Designing a minibinder against an HxlR-type helix-turn-helix protein

The target is an HTH hxlR-type domain-containing protein from Mycolicibacterium madagascariense, possibly just one domain of it. Every structure here is computed, and each gain or loss in binding is a prediction that no measurement has confirmed.

Target: MEVALELIGTRSAMTLLREAFLGARRFDDLVARAGLSSMTASVRLKEFVAAGLMYKRPYQASYGTRCEYVLTDLGHACQPVVRALMQFGMEVEHSERVALDRSADAAS

Starting minibinder: MNKLKDYEEEAAELALESFKDADMDDDEIDEIFSKFLKKHKGLSKKIKKALNKLKKAIKKLFRIKRLLKKLKSQ

This is the structural model for those sequences.
Amino acid sequence: MEVALELIGTRSAMTLLREAFLGARRFDDLVARAGLSSMTASVRLKEFVAAGLMYKRPYQASYGTRCEYVLTDLGHACQPVVRALMQFGMEVEHSERVALDRSADAAS
Amino acid sequence: MNKLKDYEEEAAELALESFKDADMDDDEIDEIFSKFLKKHKGLSKKIKKALNKLKKAIKKLFRIKRLLKKLKSQ
């Protein structure tokens, strides 16, 4: 189970949580807004449920029962951590771009 | 360099572990981040500042987890 997190990377997990904080609940909406494959999204969402960040809630669609993913109180409490991690990632990428520009003979 | 930096992935793993069923006090969290900085020398001021914001956010999450647990046990 933990191997799938390492193989796909944790960026997909944070992107899914970000979209959930923005109101996405249905699987199809989460997949589309996060820009992930259905398999990657399914693995991450199962892990969020197992960790107590979300729970699945059945709802009646036109043709059968579907489920949506609802943030728990703990899930909402993770939002500042997700935001800080995304800001850290942006600073890392900015620093990497500056370093590459210097190495690639680009003058300032 | 098409892959994430090792320390970027490591920071993301720390965040994910904080979402799991764990209980850490501030001193333990401080030690984890001190080890992170010792392992990854040469980080820019901006990266270190962002990492410190992540540390503070994780500390706050553990405080909230303790509050939620206390409310459930009452």

The 74-residue binder meets the target with its first and third helices. On helix 1, Tyr7 and Ala11 lie against target Phe88, Ala12 against Leu85, and Phe19 among Met14, Leu17 and their hydrophobic neighbours. Helix 3, from Ile47 to Leu68, runs along the target's helical surface from Ser95 back to Asp73. Each mutant is built on and compared with the template, meaning the best design so far.

1. The first mutant combines Phe19Tyr and Ile47Leu. Phe19 sits among target Met14, Leu17, Leu53, Cys78, Val81 and Val82, while Ile47 touches Phe88, Glu91, Val92 and Ser95. The modelled interface deteriorates sharply, and both mutations are dropped. No reliable pose emerges. A hydroxyl buried in that greasy pocket could be costly, but this pair cannot separate the two effects.

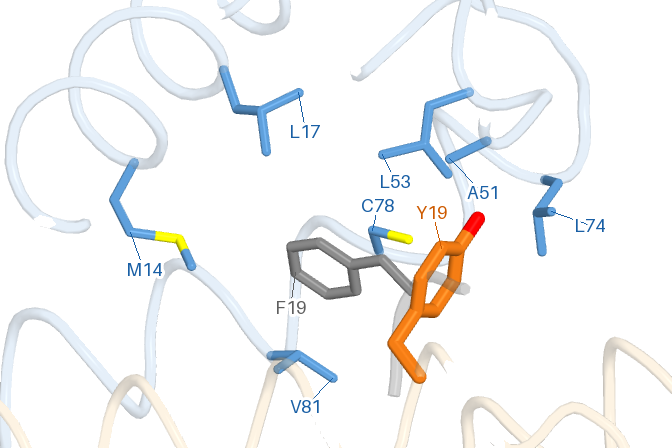
Phe19Tyr near target Met14, Leu17, Leu53 and Val81, with the old side chain gray, the new one orange and target residues blue. In every panel, a dashed line is a polar contact in that particular model; the description keeps to bonds found in a majority of the models.

2. Lys65Tyr replaces a helix 3 lysine that rests on target Leu74. The modelled interface deteriorates badly, so the template stays. The binder has no dependable placement, and the contacts do not explain why a ring fares so poorly beside a leucine.

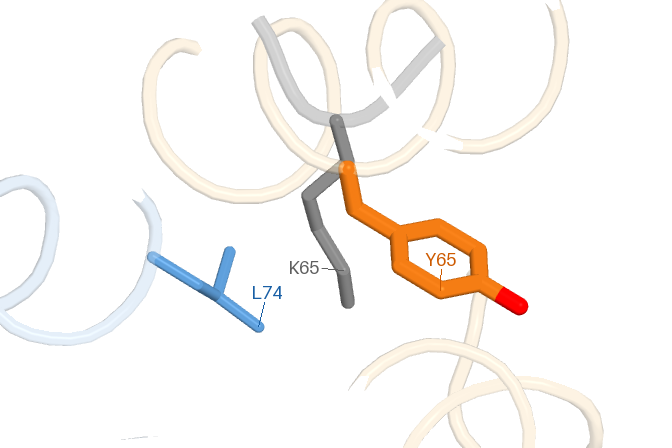
Lys65Tyr beside target Leu74.

3. Ala12Glu puts an acid on helix 1, where the alanine touches target Leu85. Here the modelled interface deteriorates greatly, and the mutation is set aside. The pose is too uncertain to read; possibly, in this template, the carboxylate finds no polar partner to offset its burial.

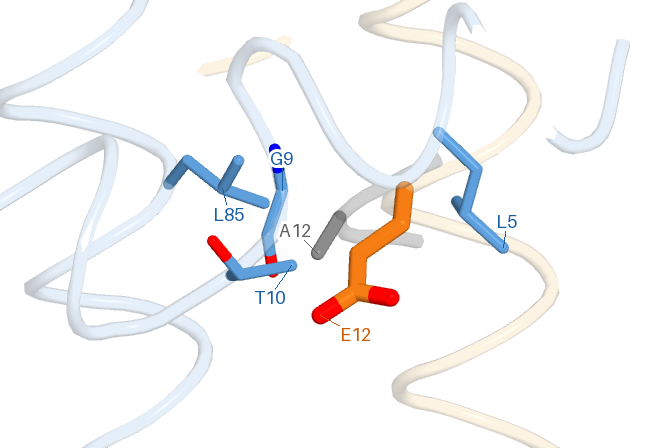
Ala12Glu with target Leu5, Gly9, Thr10 and Leu85.

4. Glu8Tyr, Lys46Arg and Ile47Leu come together. Glu8 touches target Val92 and lies near the like-charged Glu93, Lys46 grazes Glu91, and Ile47 sits on the patch around Phe88. The modelled interface improves, and this mutant becomes the template. Tyr8 lies against target Arg11, Leu85 and Gly89, Arg46 forms a salt bridge with Glu91, and Leu47 keeps the isoleucine's contacts except Ser95. Relief of repulsion, aromatic packing and the charge pair could all contribute.

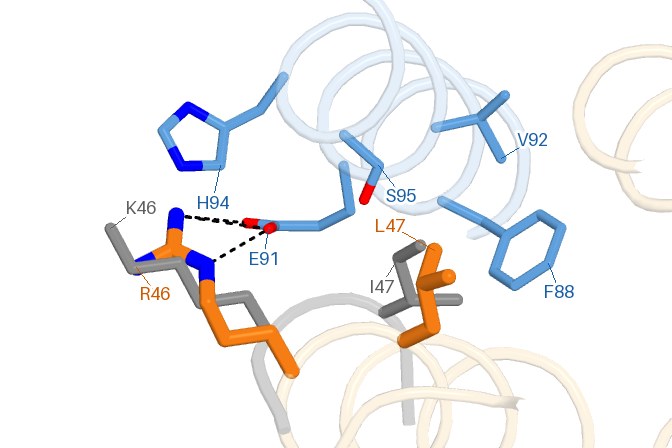
Ile47Leu and Lys46Arg near target Phe88, Glu91, Val92 and Ser95.

5. Next come Tyr7Glu, Ala11Ser and Leu61Ile. Tyr7 and Ala11 both lean on target Phe88, and Leu61 covers Ala77, Cys78 and Val81. The modelled interface deteriorates severely, and none is kept. No trustworthy pose remains. Surrounding Phe88 with polar groups is a plausible cause, though the branched isoleucine may also fit poorly.

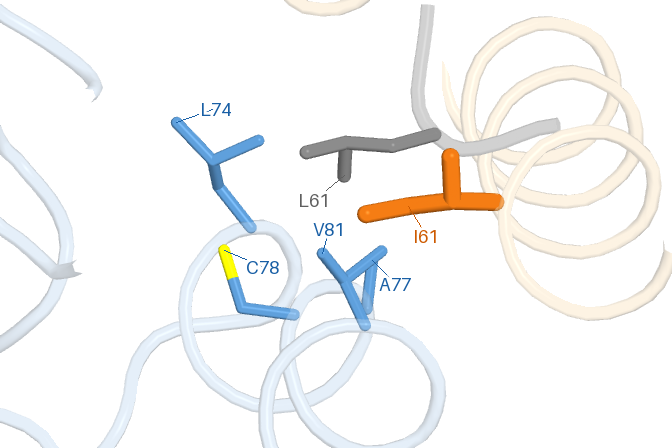
Leu61Ile facing target Leu74, Ala77, Cys78 and Val81.

6. Lys20Leu changes a binder loop residue that forms a salt bridge with target Glu6. The modelled interface is essentially unchanged, and the template keeps its lysine. The leucine only brushes target Ala51, suggesting that this salt bridge adds little.

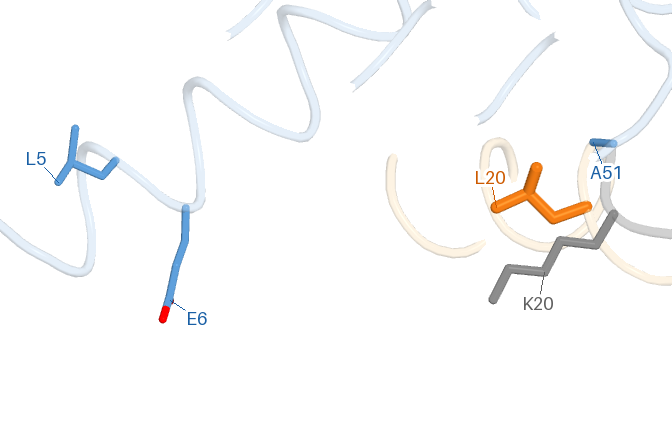
Lys20Leu with target Leu5, Glu6 and Ala51.

7. Leu4Met alters the start of helix 1, where the leucine touches target Ser95 and Glu96. The modelled interface holds steady, so Leu4 stays. Methionine reaches the same residues, apparently offering nothing extra.

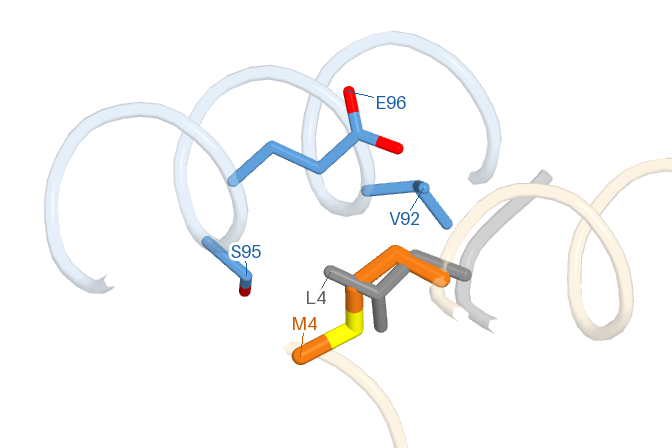
Leu4Met near target Val92, Ser95 and Glu96.

8. This mutant carries Ala12Tyr, Ala15Trp and Leu47Val. Ala12 touches target Thr10 and Leu85, Ala15 grazes Met14, Val81 and Leu85, and Leu47 contacts Phe88, Glu91 and Val92. The modelled interface deteriorates, and the set is discarded. Tyr12 meets target Gly9, Thr10 and Ala13, Trp15 reaches Met14, Leu17, Val81, Val82 and Leu85, and Val47 keeps the leucine's partners. However, binder Tyr8 loses target Leu85, and binder Leu16 loses Thr10 and Met14. The big rings may gain their contacts by displacing their neighbours.

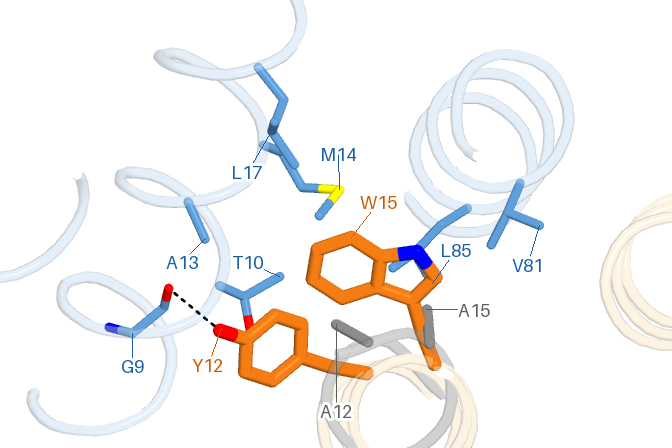
Ala12Tyr and Ala15Trp among target Gly9, Thr10, Ala13, Met14, Leu17, Val81 and Leu85.

9. Ala11His and Phe19Ile change the alanine against target Phe88 and the ring in the pocket by Met14 and Leu17. The modelled interface deteriorates drastically, leaving the template as it is. No convincing pose is found. Histidine may crowd Phe88, isoleucine may underfill the pocket, or both.

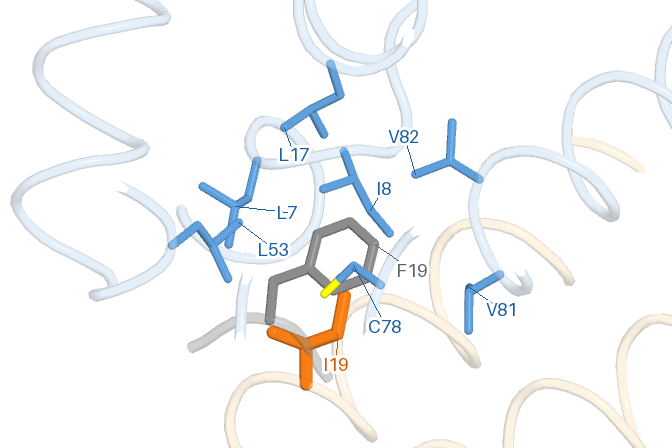
Phe19Ile with target Leu17, Leu53, Cys78, Val81 and Val82.

10. Leu47Asp swaps the leucine against target Phe88, Glu91 and Val92 for a short acid. The modelled interface deteriorates steeply, and Leu47 is retained. The binder shifts, Asp47 has no stable partner, and binder Leu4 and Leu16 lose contacts too. A carboxylate probably suits neither the hydrophobic patch nor the negative Glu91 beside it.

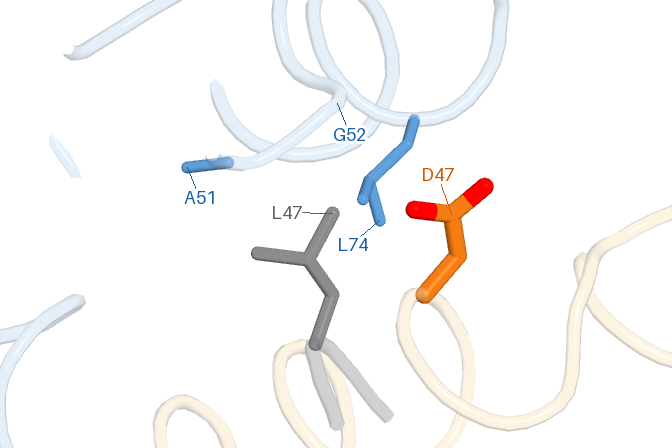
Leu47Asp in the superimposed designs, with target Ala51, Gly52 and Leu74.

11. Tyr8Ser removes the ring lying against target Arg11, Leu85 and Gly89. The modelled interface deteriorates, so Tyr8 stays. Serine touches only target Val92, and binder Glu13 ends up near the like-charged target Glu6. Since serine is also uncharged, the tyrosine seems to contribute through its own packing, beyond merely replacing an acid.

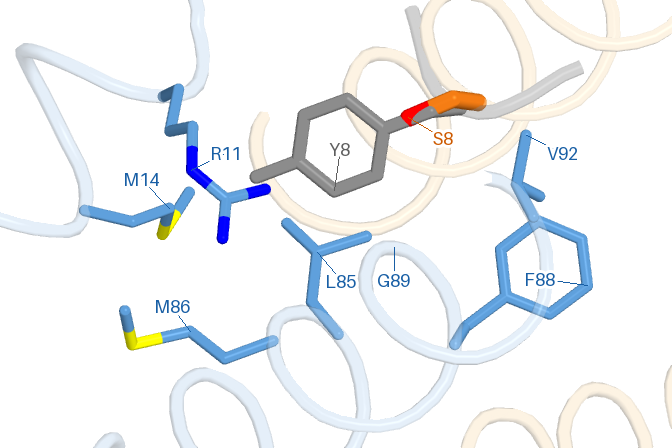
Tyr8Ser near target Arg11, Leu85, Gly89 and Val92.

12. Ala12Glu returns, paired with Leu61Phe. Ala12 touches target Thr10 and Leu85, and Leu61 sits over Ala77, Cys78 and Val81. The modelled interface improves, making this the new template. Glu12 hydrogen-bonds to target Ser12 and the backbone of Ala13 while lying against Met14 and Leu85. Phe61 covers target Leu74, Ala77 and Cys78. The glutamate that fared badly in mutant 3 has polar partners here, perhaps because Tyr8 or Phe61 changes how the binder sits. Neither mutation can be credited alone.

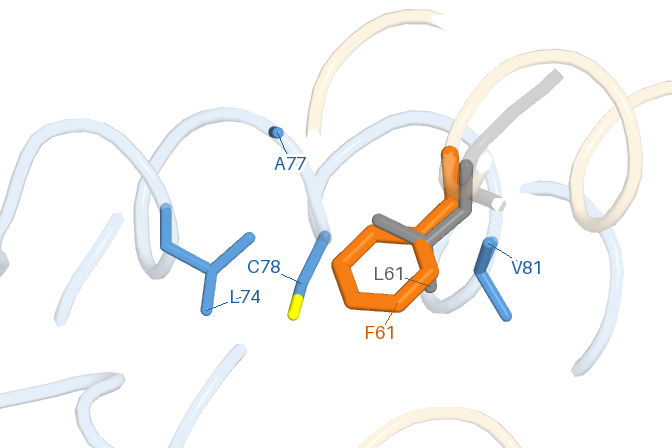
Leu61Phe against target Leu74, Ala77, Cys78 and Val81.

13. Leu16Thr shortens a helix 1 side chain that touches target Met14 and Phe48. The result is a modelled interface that deteriorates sharply, and the leucine remains. Threonine only skims target Thr10 and Met14. It probably lacks the reach to cover this hydrophobic spot, and being polar and beta-branched, it may also suit the helix less well.

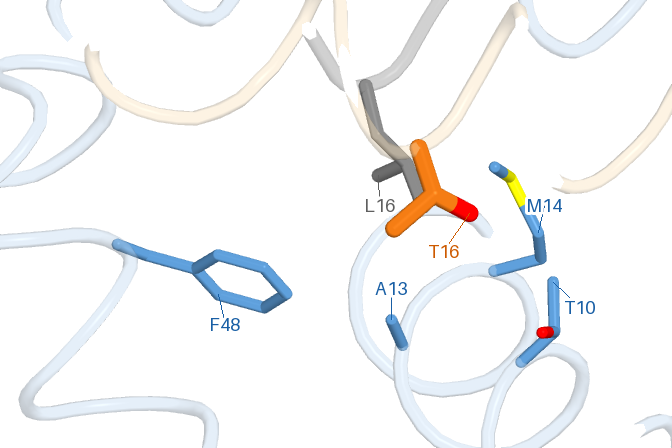
Leu16Thr with target Thr10, Ala13, Met14 and Phe48.

14. Leu47Ile restores the starting residue at the site facing target Phe88, Glu91 and Val92. The modelled interface barely changes, and the template keeps Leu47. Isoleucine touches the same residues, so either isomer seems adequate. That points to the other mutations as the main causes in mutants 1 and 4.

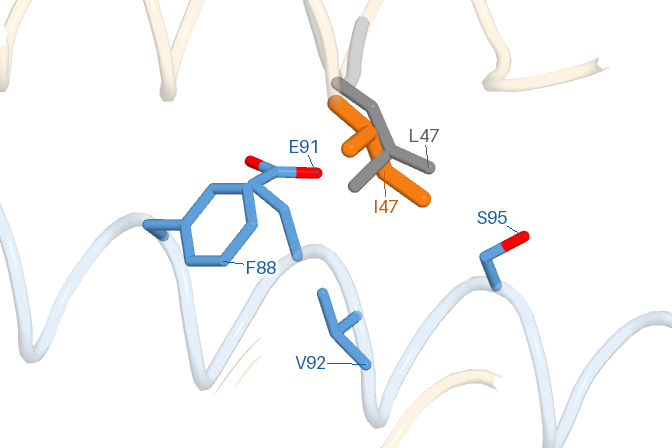
Leu47Ile near target Phe88, Glu91, Val92 and Ser95.

15. Ser73Asn changes the end of the binder's helix 3, where the serine makes no lasting contact with the target. The modelled interface stays about the same, and the mutation is not carried forward. Asparagine finds no partner either, as expected outside the binding site.

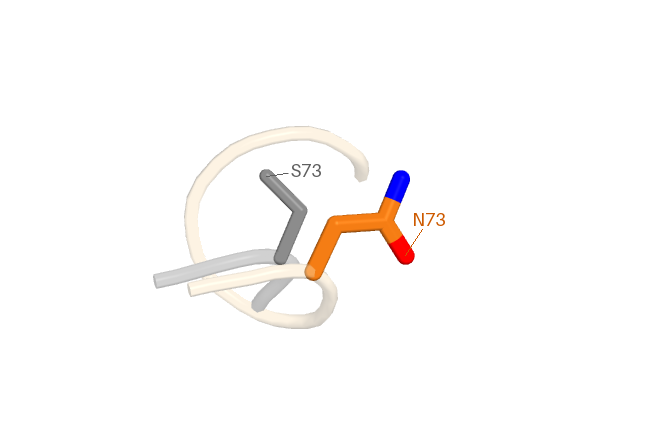
Ser73Asn, with no target residue close enough to draw.

16. Phe19Tyr now appears alone, at the ring enclosed by target Met14, Leu17, Leu53, Cys78 and Val81. The modelled interface deteriorates heavily, and Phe19 is kept. The pose moves, leaving Tyr19 against target Ala51, while binder Tyr7 loses Phe88, Tyr8 loses Leu85 and Glu12 loses Met14. The added hydroxyl is the only difference, so the pocket likely has no room or hydrogen-bond partner for it.

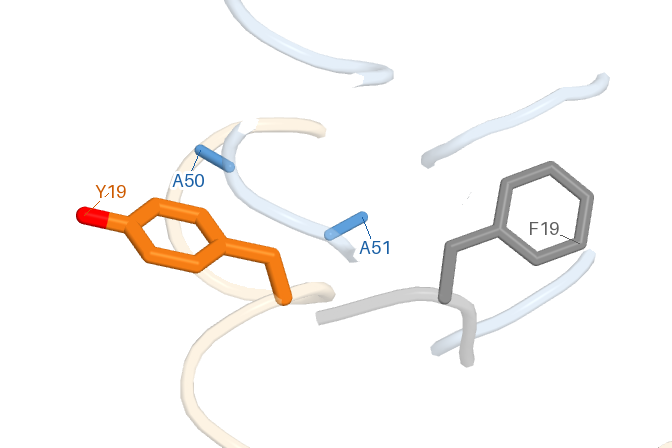
Phe19Tyr in the superimposed designs, with target Ala50 and Ala51.

17. Leu4Tyr puts a ring where the leucine now touches only target Glu96. The modelled interface improves, and this mutant takes over as the template. Tyr4 spreads across target Val92, Ser95, Glu96 and Ala99, while binder Tyr7 regains Val92 and Phe61 picks up Val81. A broad ring with a polar tip seems to cover this partly polar surface better than leucine does, or than methionine did earlier.

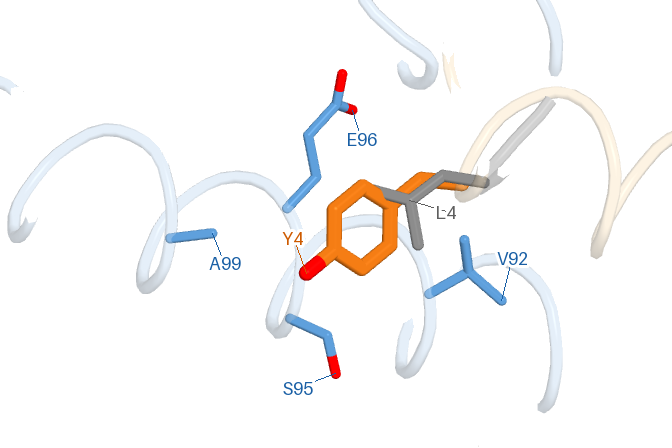
Leu4Tyr along target Val92, Ser95, Glu96 and Ala99.

18. Asn2Ala and Glu12Met replace two polar residues. Asn2, in the binder's opening loop, hydrogen-bonds to target Glu96, and Glu12 to Ser12 and the Ala13 backbone. The modelled interface deteriorates, and neither is adopted. Ala2 has no stable contact, and Met12 lies against target Thr10, Arg11, Met14 and Leu85 without those bonds. Binder Tyr8 also loses its contact with target Ile8 and its hydrogen bond to Ser12. Nonpolar packing apparently fails to replace the lost bonds, though the blame cannot be assigned to one site.

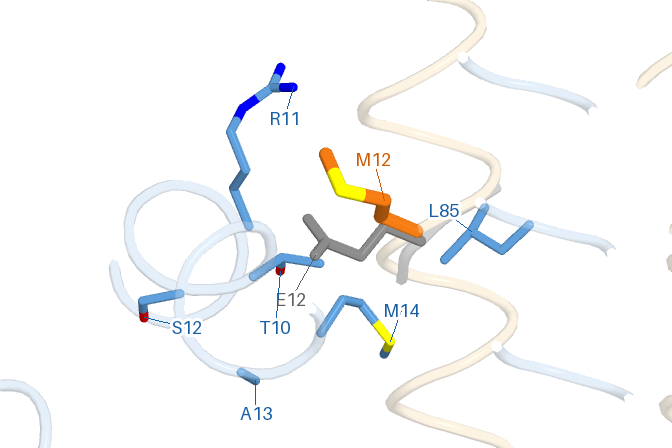
Glu12Met with target Thr10, Arg11, Ser12, Ala13, Met14 and Leu85.

The best design overall is mutant 17, carrying Leu4Tyr, Glu8Tyr, Ala12Glu, Lys46Arg, Ile47Leu and Leu61Phe. Its modelled interface is confidently placed and greatly improved over the start.

Final minibinder: MNKYKDYYEEAEELALESFKDADMDDDEIDEIFSKFLKKHKGLSKRLKKALNKLKKAIKKFFRIKRLLKKLKSQ

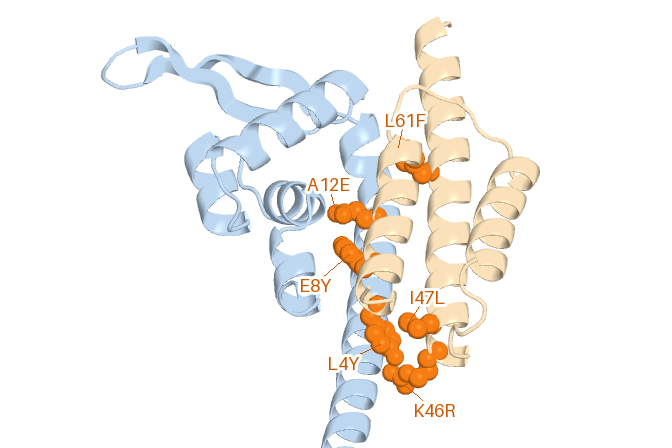
The final complex, with the target pale blue, the binder pale orange and side chains that differ from the start as orange spheres.

For this target, the predictions favor a hydrophobic core on binder helices 1 and 3. Position 19 does best with phenylalanine in the pocket by target Met14 and Leu17, position 16 with leucine beside it, and position 47 with leucine or isoleucine against target Phe88 and Val92. Tyrosines at binder positions 4 and 8 extend the packing. Binder Glu12, Arg46 and Phe61 belong to the favored design, but each arrived with other mutations, and Glu12 appears useful only where it can reach target Ser12 and the Ala13 backbone.

The predictions argue against tyrosine at binder positions 19 and 65, threonine at 16, aspartate at 47 and serine at 8. More tentatively, since the evidence comes from combined mutations, they favor keeping binder Asn2, Tyr7 and Ala11 and avoiding bulky rings at 12 and 15.